Fitting a Minibinder to a CheW-like Domain

The binder covers a surface made mostly of β-strands, where leucine, isoleucine and valine side chains lie among charged residues and exposed backbone groups. This surface belongs to a CheW-like domain-containing protein from Gammaproteobacteria, and the binder is a helical minibinder of 88 residues. Every structure and binding outcome here is a computed prediction, presumably reasonable but not measured.

Target sequence: MEQLVEKGICFRLGDERYVHPLSTVKEILSYQSPAPVPGASPGVEGMIDVRGHMVTVLYGSHLLSLDPNQCEAEGHIVVLDLPTGYFGIRVESVDQVIDLPSDNETQSLEYRNHECIQGTMQRDNELYILVDFSDYCSALN

Starting binder: SSLEEAVEFFVSREGEESEEEKRRIAERVLERAEKAGLDDEAKENILYILAFYRQSPSEEMPENFISNLAKSLSEEQVEAVREIIRDN

In silico complex, binder last:
């Protein structure tokens, strides 16, 4: 394949920077208060209607096991287009698109052994935590 | 190429415009960027900004994205970027 470098979307939660693969990202929204869903899994805030599509909204702080009291208001939603539906991840800000690292540029983040965390990388003297929420979100059914 | 990927990302976004209309918008955006002297990296970033923010009319200009793009641009080039985003 001629496409050797994948892209990721950079976002912030707490004092840390994260990168998610761009390929599953549909759009970015300003926060809208979701309608609650009775019996929803922990971390699901509710659902919003985006031009006729229902999006399940989750707290990014929950997905990453962060203390929500240590995070600023999650005023943006990164919408993922996954085989099981649309999922919105609440984050504090969305900052840029960057190249994802190759496997040999990725370092383990052992002290945060988390299903969504894929590793870390350094870019421009900044530490980025590589994440992928796709499997977690797809399993919520 | 990386620029072609950005075009397809923008064109594939759901919205009211058809794929053909979005492709025409992308072509206009790239032509304006070329005339403003912007390189392929700047063109890619403009397309990603538009892909993410065109459908959010109440959003103010995405200053985080523009700030990161602007690190290597002249002030005149930054203003061209803002105008292209504002117009499309």
């Amino acid at each position: 394949m001629e496409q050797l470098v994948e892209k990721g979307i950079c976002f912030r939660l707490g004092d840390e920077r994260y990168v998610h693969p761009l390929s599953t990202v549909k759009e970015i929204l300003s926060y809208q208060s979701p309608a609650p869903v009775p019996g929803a899994s922990p971390g699901v805030e509710g659902m919003i209607d985006v031009r006729g599509h229902m999006v399940t909204v989750l707290y990014g702080s929950h997905l990453l096991s962060l203390d929500p009291n240590q995070c600023e208001a999650e005023g943006h939603i990164v919408v993922l287009d996954l085989p099981t539906g649309y999922f919105g991840i609440r984050v504090e800000s969305v900052d840029q698109v960057i190249d994802l690292p190759s496997d040999n540029e990725t370092q383990s983040l052992e002290y945060r052994n988390h299903e969504c965390i894929q590793g870390t990388m350094q870019r421009d003297n900044e530490l980025y935590i590589l994440v992928d929420f796709s499997d977690y979100c797809s399993a919520l059914n | 190429s990386s620029l072609e990927e950005a075009v397809e990302f923008f064109v594939s976004r759901e919205g009211e415009e058809s794929e053909e209309e979005k492709r025409r918008i992308a072509e206009r955006v790239l032509e304006r960027a070329e005339k403003a002297g912007l390189d392929d990296e700047a063109k890619e970033n403009i397309l990603y900004i538009l892909a993410f923010y065109r459908q959010s009319p109440s959003e103010e200009m995405p200053e985080n994205f523009i700030s990161n793009l602007a690190k290597s641009l002249s002030e005149e080039q930054v203003e061209a970027v803002r105008e292209i985003i504002r117009d499309n």

At the start, binder Phe9 (helix 1), Tyr48 and Phe52 (helix 3) and Phe65 (helix 4) together cover target Ile9, Leu22, Val25, Ile28, Val94 and Val97. Binder Glu14 and Glu44 form salt bridges with target Lys26 and Lys7, respectively. Each trial makes substitutions in the baseline, the best binder so far, and is judged against it.

Trial 1. Scoring p.Asn64Ser suggests unchanged binding to the target. In helix 4, the binder's asparagine hydrogen-bonds to target Asp95, whereas the shorter serine bonds to the backbone of target Val94. The exchange appears even, although two hydrogen bonds also form elsewhere. The baseline stays.

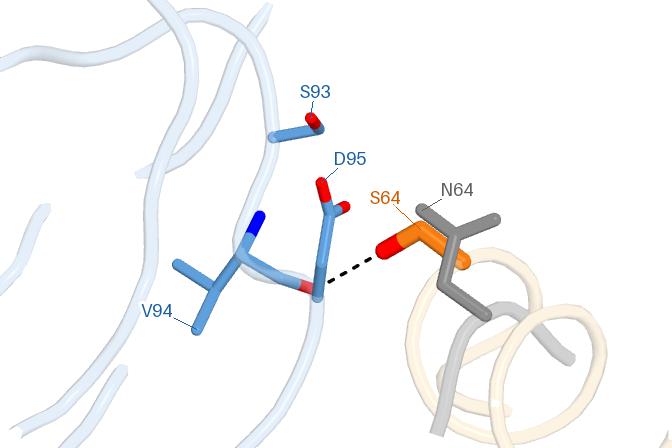
Binder p.Asn64Ser, with the old side chain gray, the new one orange, and target Ser93, Val94 and Asp95 blue. Dashes in these pictures mark polar contacts in a single prediction; the text follows the consensus of the predictions, so the two can differ.

Trial 2. Swap in p.Phe65His and p.Asn68Leu, and the predicted binding ends up weaker. Histidine bonds to the backbone of target Asp95 but gives up phenylalanine's contacts with target Ile9, Val94 and Val97. Leucine, one turn along helix 4, cannot make asparagine's hydrogen bond to that same backbone. Either loss could matter, and neither substitution is kept.

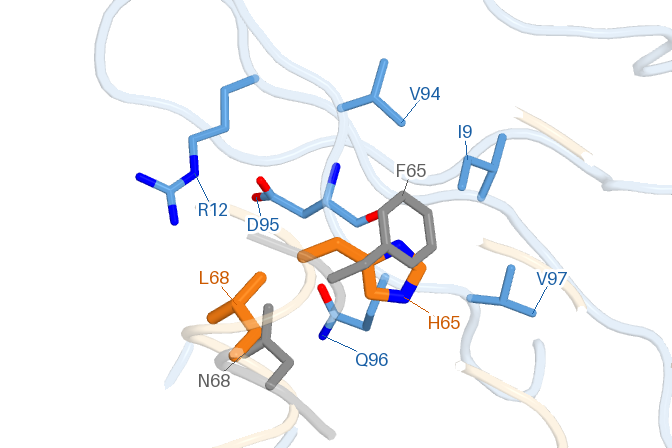
Binder p.Phe65His and p.Asn68Leu with target Ile9, Arg12 and Val94 through Val97.

Trial 3. Under p.Lys22Arg and p.Asn68Glu, modelled binding is essentially unaffected. Binder position 22, in helix 2, has no lasting target contact with either side chain. Binder Glu68 gains a salt bridge to target Arg17, but loses the backbone bond to target Asp95 and brings negative charge near that aspartate. These effects may cancel, and the baseline stands.

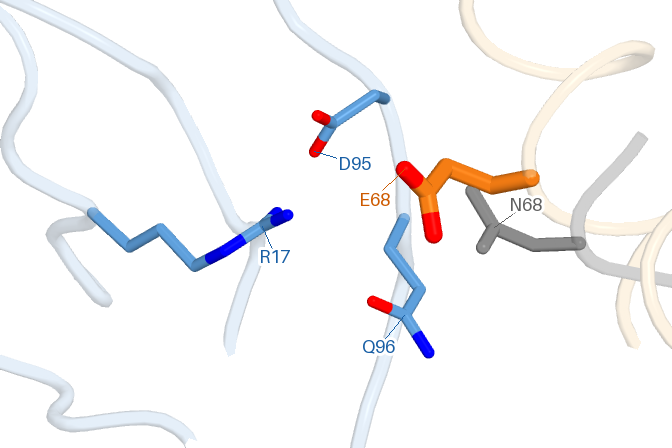
Binder p.Asn68Glu with target Arg17, Asp95 and Gln96.

Trial 4. Scoring p.Phe65Asp suggests much poorer binding. The ring lies across target Ile9 and Val94 through Val97, while aspartate only grazes Val94 and Asp95. Binder Asn68 loses its contacts too. The likely cost is that a hydrophobic patch loses its cover while a carboxylate arrives beside an acidic residue. Phenylalanine stays.

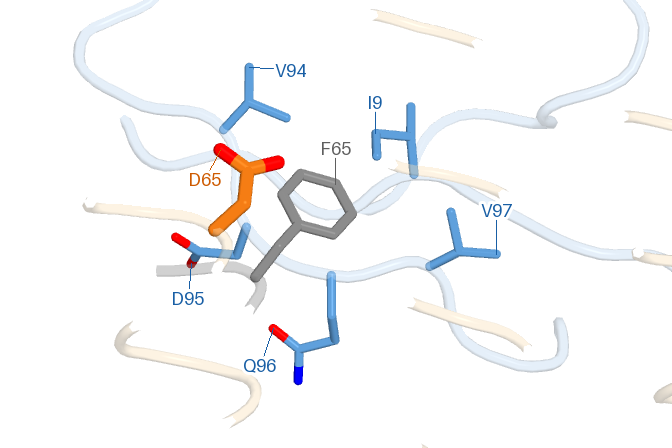
Binder p.Phe65Asp with target Ile9 and Val94 through Val97.

Trial 5. Swap in p.Asn68His and the design is expected to bind much like the baseline. Histidine still rests against target Gln96 and hydrogen-bonds to it instead of to the backbone of target Asp95. Two hydrogen bonds elsewhere disappear at little apparent cost. The substitution is not carried forward.

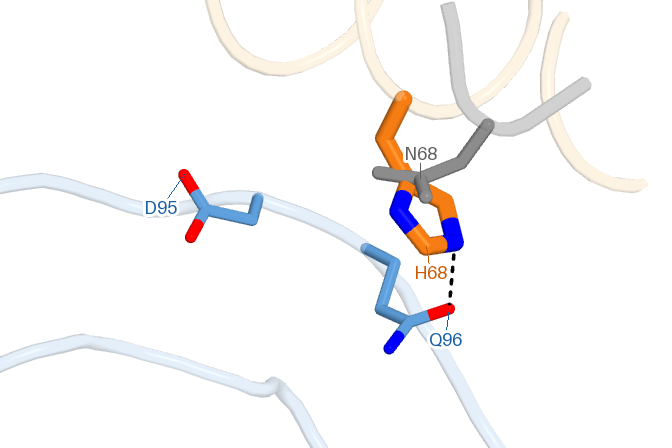
Binder p.Asn68His with target Asp95 and Gln96.

Trial 6. Under p.Glu5Gln and p.Asn64Ser, predicted binding is better. In helix 1, binder Glu5 hardly reaches target Val5, but glutamine lies against target Leu4 and Val5 and bonds to the latter's backbone. Unlike a carboxylate, its amide can donate a hydrogen bond. Binder Ser64 again bonds to the backbone of target Val94. Since serine alone makes little difference in trial 1, glutamine probably supplies the gain, though the two may cooperate. Both enter the baseline.

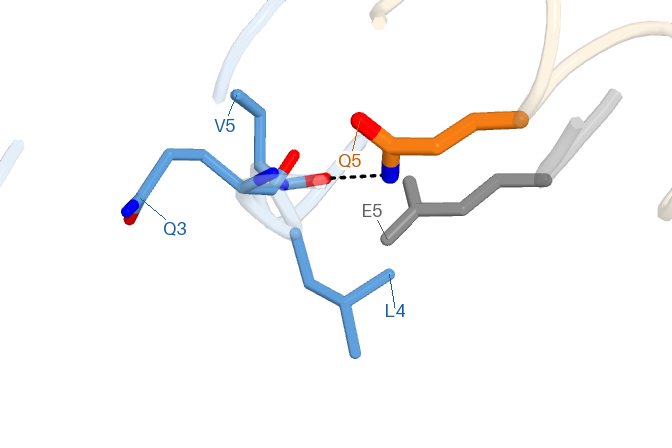
Binder p.Glu5Gln with target Gln3, Leu4 and Val5.

Trial 7. Scoring p.Val78Thr suggests no real change in binding. Neither valine nor the similarly sized threonine keeps in contact with the target from this site in helix 5, which probably explains the indifference. Valine remains.

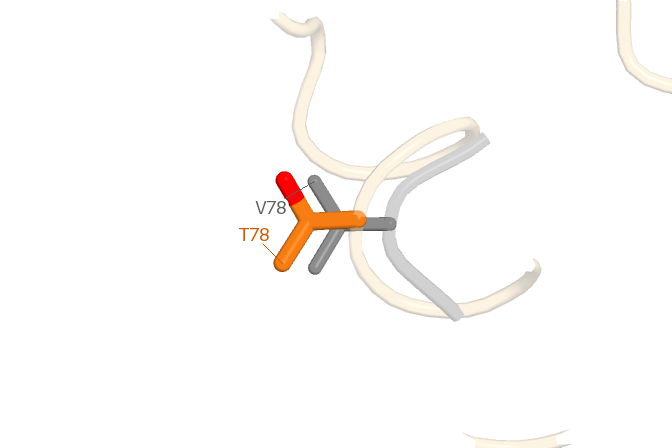
Binder p.Val78Thr, with no target residue near enough to draw.

Trial 8. Swap in p.Asn45Gln and the design ends up a stronger binder in the prediction. From helix 3, asparagine only brushes target Gln96 and Val97. Glutamine is one methylene longer and hydrogen-bonds to the backbone of target Val97, so added reach is the plausible explanation. Binder Gln5 loses its packing against target Val5, but the variant still becomes the baseline.

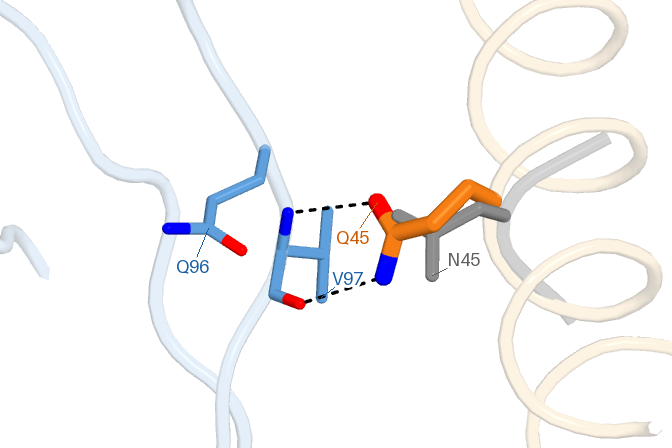
Binder p.Asn45Gln with target Gln96 and Val97.

Trial 9. Under p.Tyr53Phe, computed binding is about the same. Either ring at this helix 3 position rests on target Ile28, suggesting that the hydroxyl adds little. The baseline keeps tyrosine.

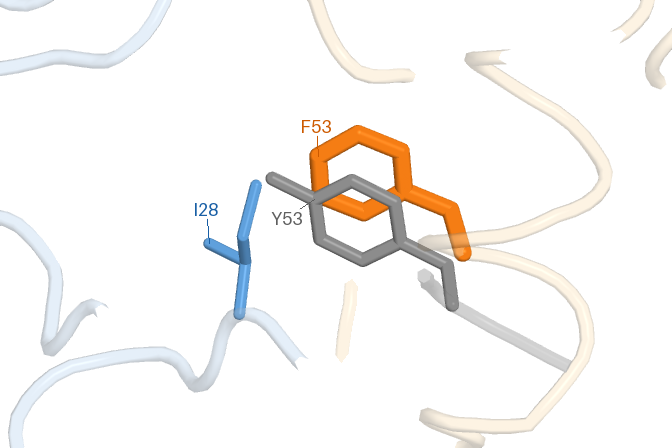
Binder p.Tyr53Phe with target Ile28.

Trial 10. Scoring p.Ile46Val suggests better binding. Neither side chain at this helix 3 position holds a target contact, so the effect seems indirect. Binder Gln55 now bonds to the backbone of target Lys26, binder Ser56 bonds to target Glu27, and binder Met61 replaces Tyr53 against target Ile28. Binder Asn68 loses a bond to target Gln96. The smaller side chain may let the helices settle differently. Valine joins the baseline.

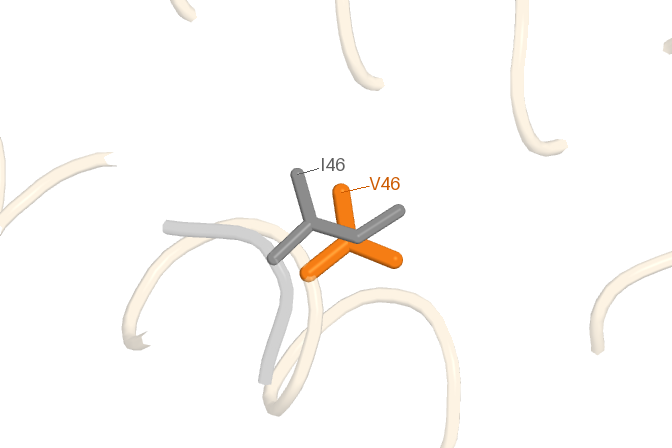
Binder p.Ile46Val, with no target residue close enough to show.

Trial 11. Swap in p.Ser58Asp and the binder is predicted to end up weaker. In the loop after helix 3, serine hydrogen-bonds to target Ser30, while aspartate finds no stable partner. The binder's Gln55 bond to target Lys26 and Met61 contact with target Ile28 also vanish. The loop seems to rearrange, and new contacts from binder Gln55 and Glu59 apparently fail to compensate. Serine stays.

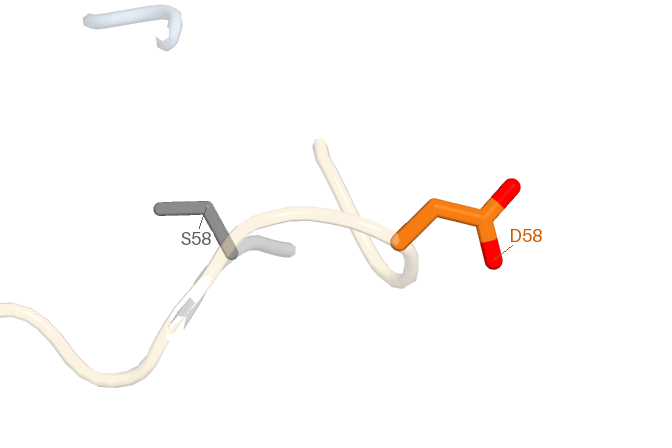
Binder p.Ser58Asp, with the old binder overlaid on the new pose and no target residue near enough to draw.

Trial 12. Under p.Gln45His, modelled binding is worse. Glutamine lies against target Gln96 and bonds to the backbone of target Val97, whereas histidine only skims Val97. Taken with trial 8, this suggests that a long, flexible amide reaches a backbone group that a shorter amide or rigid ring misses. Glutamine is retained.

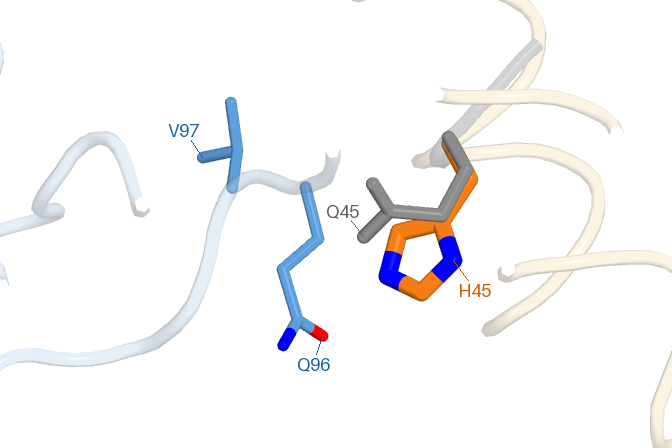
Binder p.Gln45His with target Gln96 and Val97.

Trial 13. Scoring p.Met61Leu with p.Ile85Val suggests poorer binding. In helix 4, leucine loses methionine's contact with target Ile28, and binder Phe65, which by now also touches Ile28, lets go of it. Binder position 85, in helix 5, has no persistent target contact before or after. Uncovering the isoleucine may be the cost, but altered packing within the binder is also possible. Both substitutions are dropped.

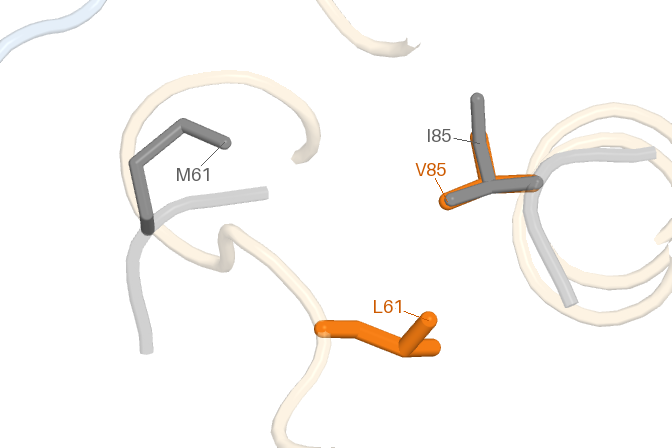
Binder p.Met61Leu and p.Ile85Val, with the old binder overlaid on the new pose and no target residue within drawing range.

Trial 14. Swap in p.Glu60Gly and p.Met61Leu, and predicted binding ends up about level with the baseline. In helix 4, glycine loses glutamate's hydrogen bond to target Ser30, and leucine again misses target Ile28. Binder Ser58 also releases target Ser30, while binder Gln55 gains contact with target Glu27. The contacts do not explain this tolerance, which cautions against blaming leucine alone for trial 13. The baseline is unchanged.

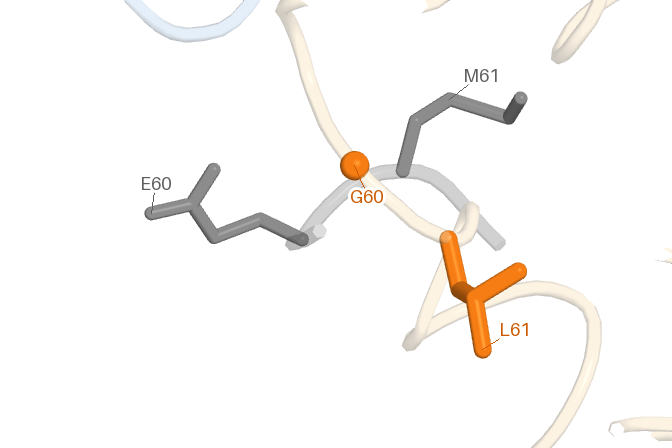
Binder p.Glu60Gly and p.Met61Leu, with the old binder superimposed on the new pose and no target residue close enough to show.

Trial 15. Under p.Lys35Arg, binding is expected to be unaffected. This helix 2 position stays positively charged and engages the target with neither side chain. Lysine remains.

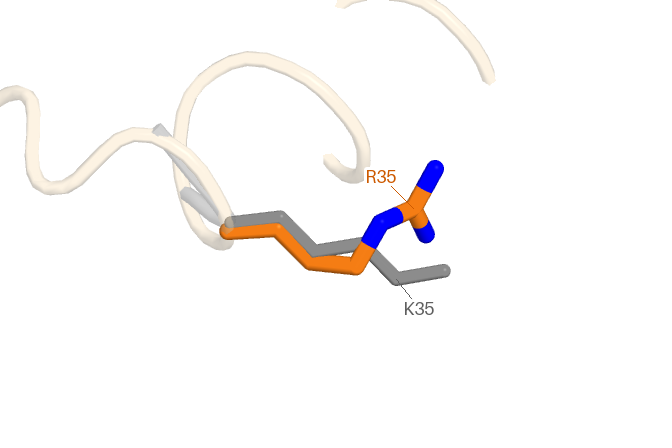
Binder p.Lys35Arg, with no target residue within drawing range.

Trial 16. Scoring p.Tyr48Ile with p.Ser58His suggests far poorer binding. Tyrosine spans target Leu22 and Val97, but the smaller isoleucine reaches only Val97. Histidine loses serine's bond to target Ser30, and binder Met61 leaves target Ile28. Despite some new contacts elsewhere, both the hydrophobic centre and the loop appear to suffer, and their shares cannot be separated. Neither substitution is kept.

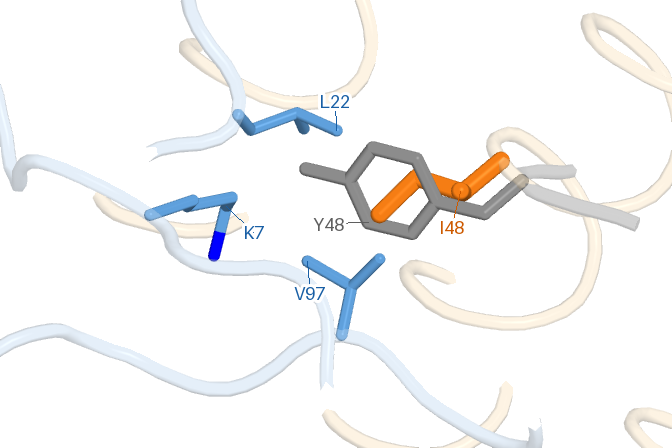
Binder p.Tyr48Ile with target Lys7, Leu22 and Val97.

Trial 17. Swap in p.Phe65Thr and the computed binding ends up far weaker. Threonine bonds to the backbone of target Val94 but surrenders the ring's packing against target Ile9, Ile28 and Val94 through Gln96. Binder Gln55 and Ser58 lose hydrogen bonds as well. One polar bond seems a poor replacement for broad nonpolar contact, and phenylalanine stays.

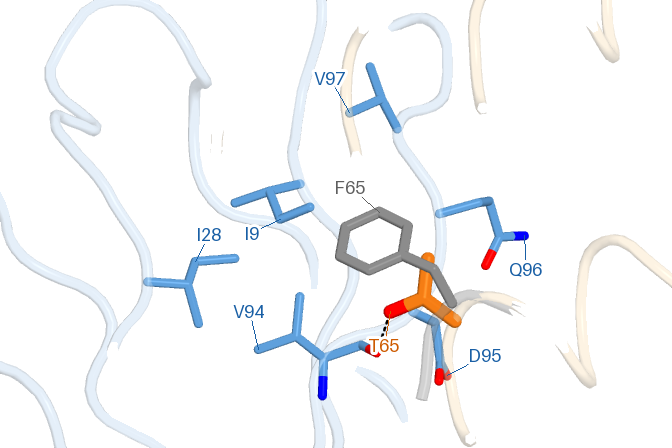
Binder p.Phe65Thr with target Ile9, Ile28 and Val94 through Val97.

The best design overall comes from trial 10. It carries p.Glu5Gln, p.Asn45Gln, p.Ile46Val and p.Asn64Ser, and is predicted to bind far better than the starting binder, with a confidently modelled interface.

Final binder: SSLEQAVEFFVSREGEESEEEKRRIAERVLERAEKAGLDDEAKEQVLYILAFYRQSPSEEMPESFISNLAKSLSEEQVEAVREIIRDN

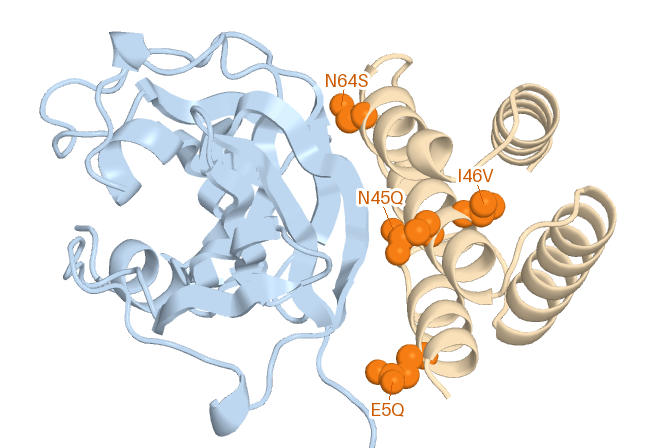
The final complex, with the target pale blue, the binder pale orange and the side chains that differ from the start as orange spheres.

For this target, the predictions favor aromatic cover over the hydrophobic strands. The clearest case is binder Phe65, on target Ile9, Ile28 and Val94. Binder Tyr48, Phe52 and Phe9 gather around target Leu22, though the first is changed only in a pair and the others are untested.

Around this centre, they favor neutral polar side chains, with binder Gln5 and Gln45 reaching the backbones of target Val5 and Val97, and binder Ser58 meeting target Ser30. Valine at binder position 46 seems to help indirectly, while binder positions 53, 64 and 68 allow some variation. The changes to avoid in the binder are small polar or charged residues at 65, asparagine or histidine at 45, aspartate at 58 and, less certainly, loss of the ring at 48.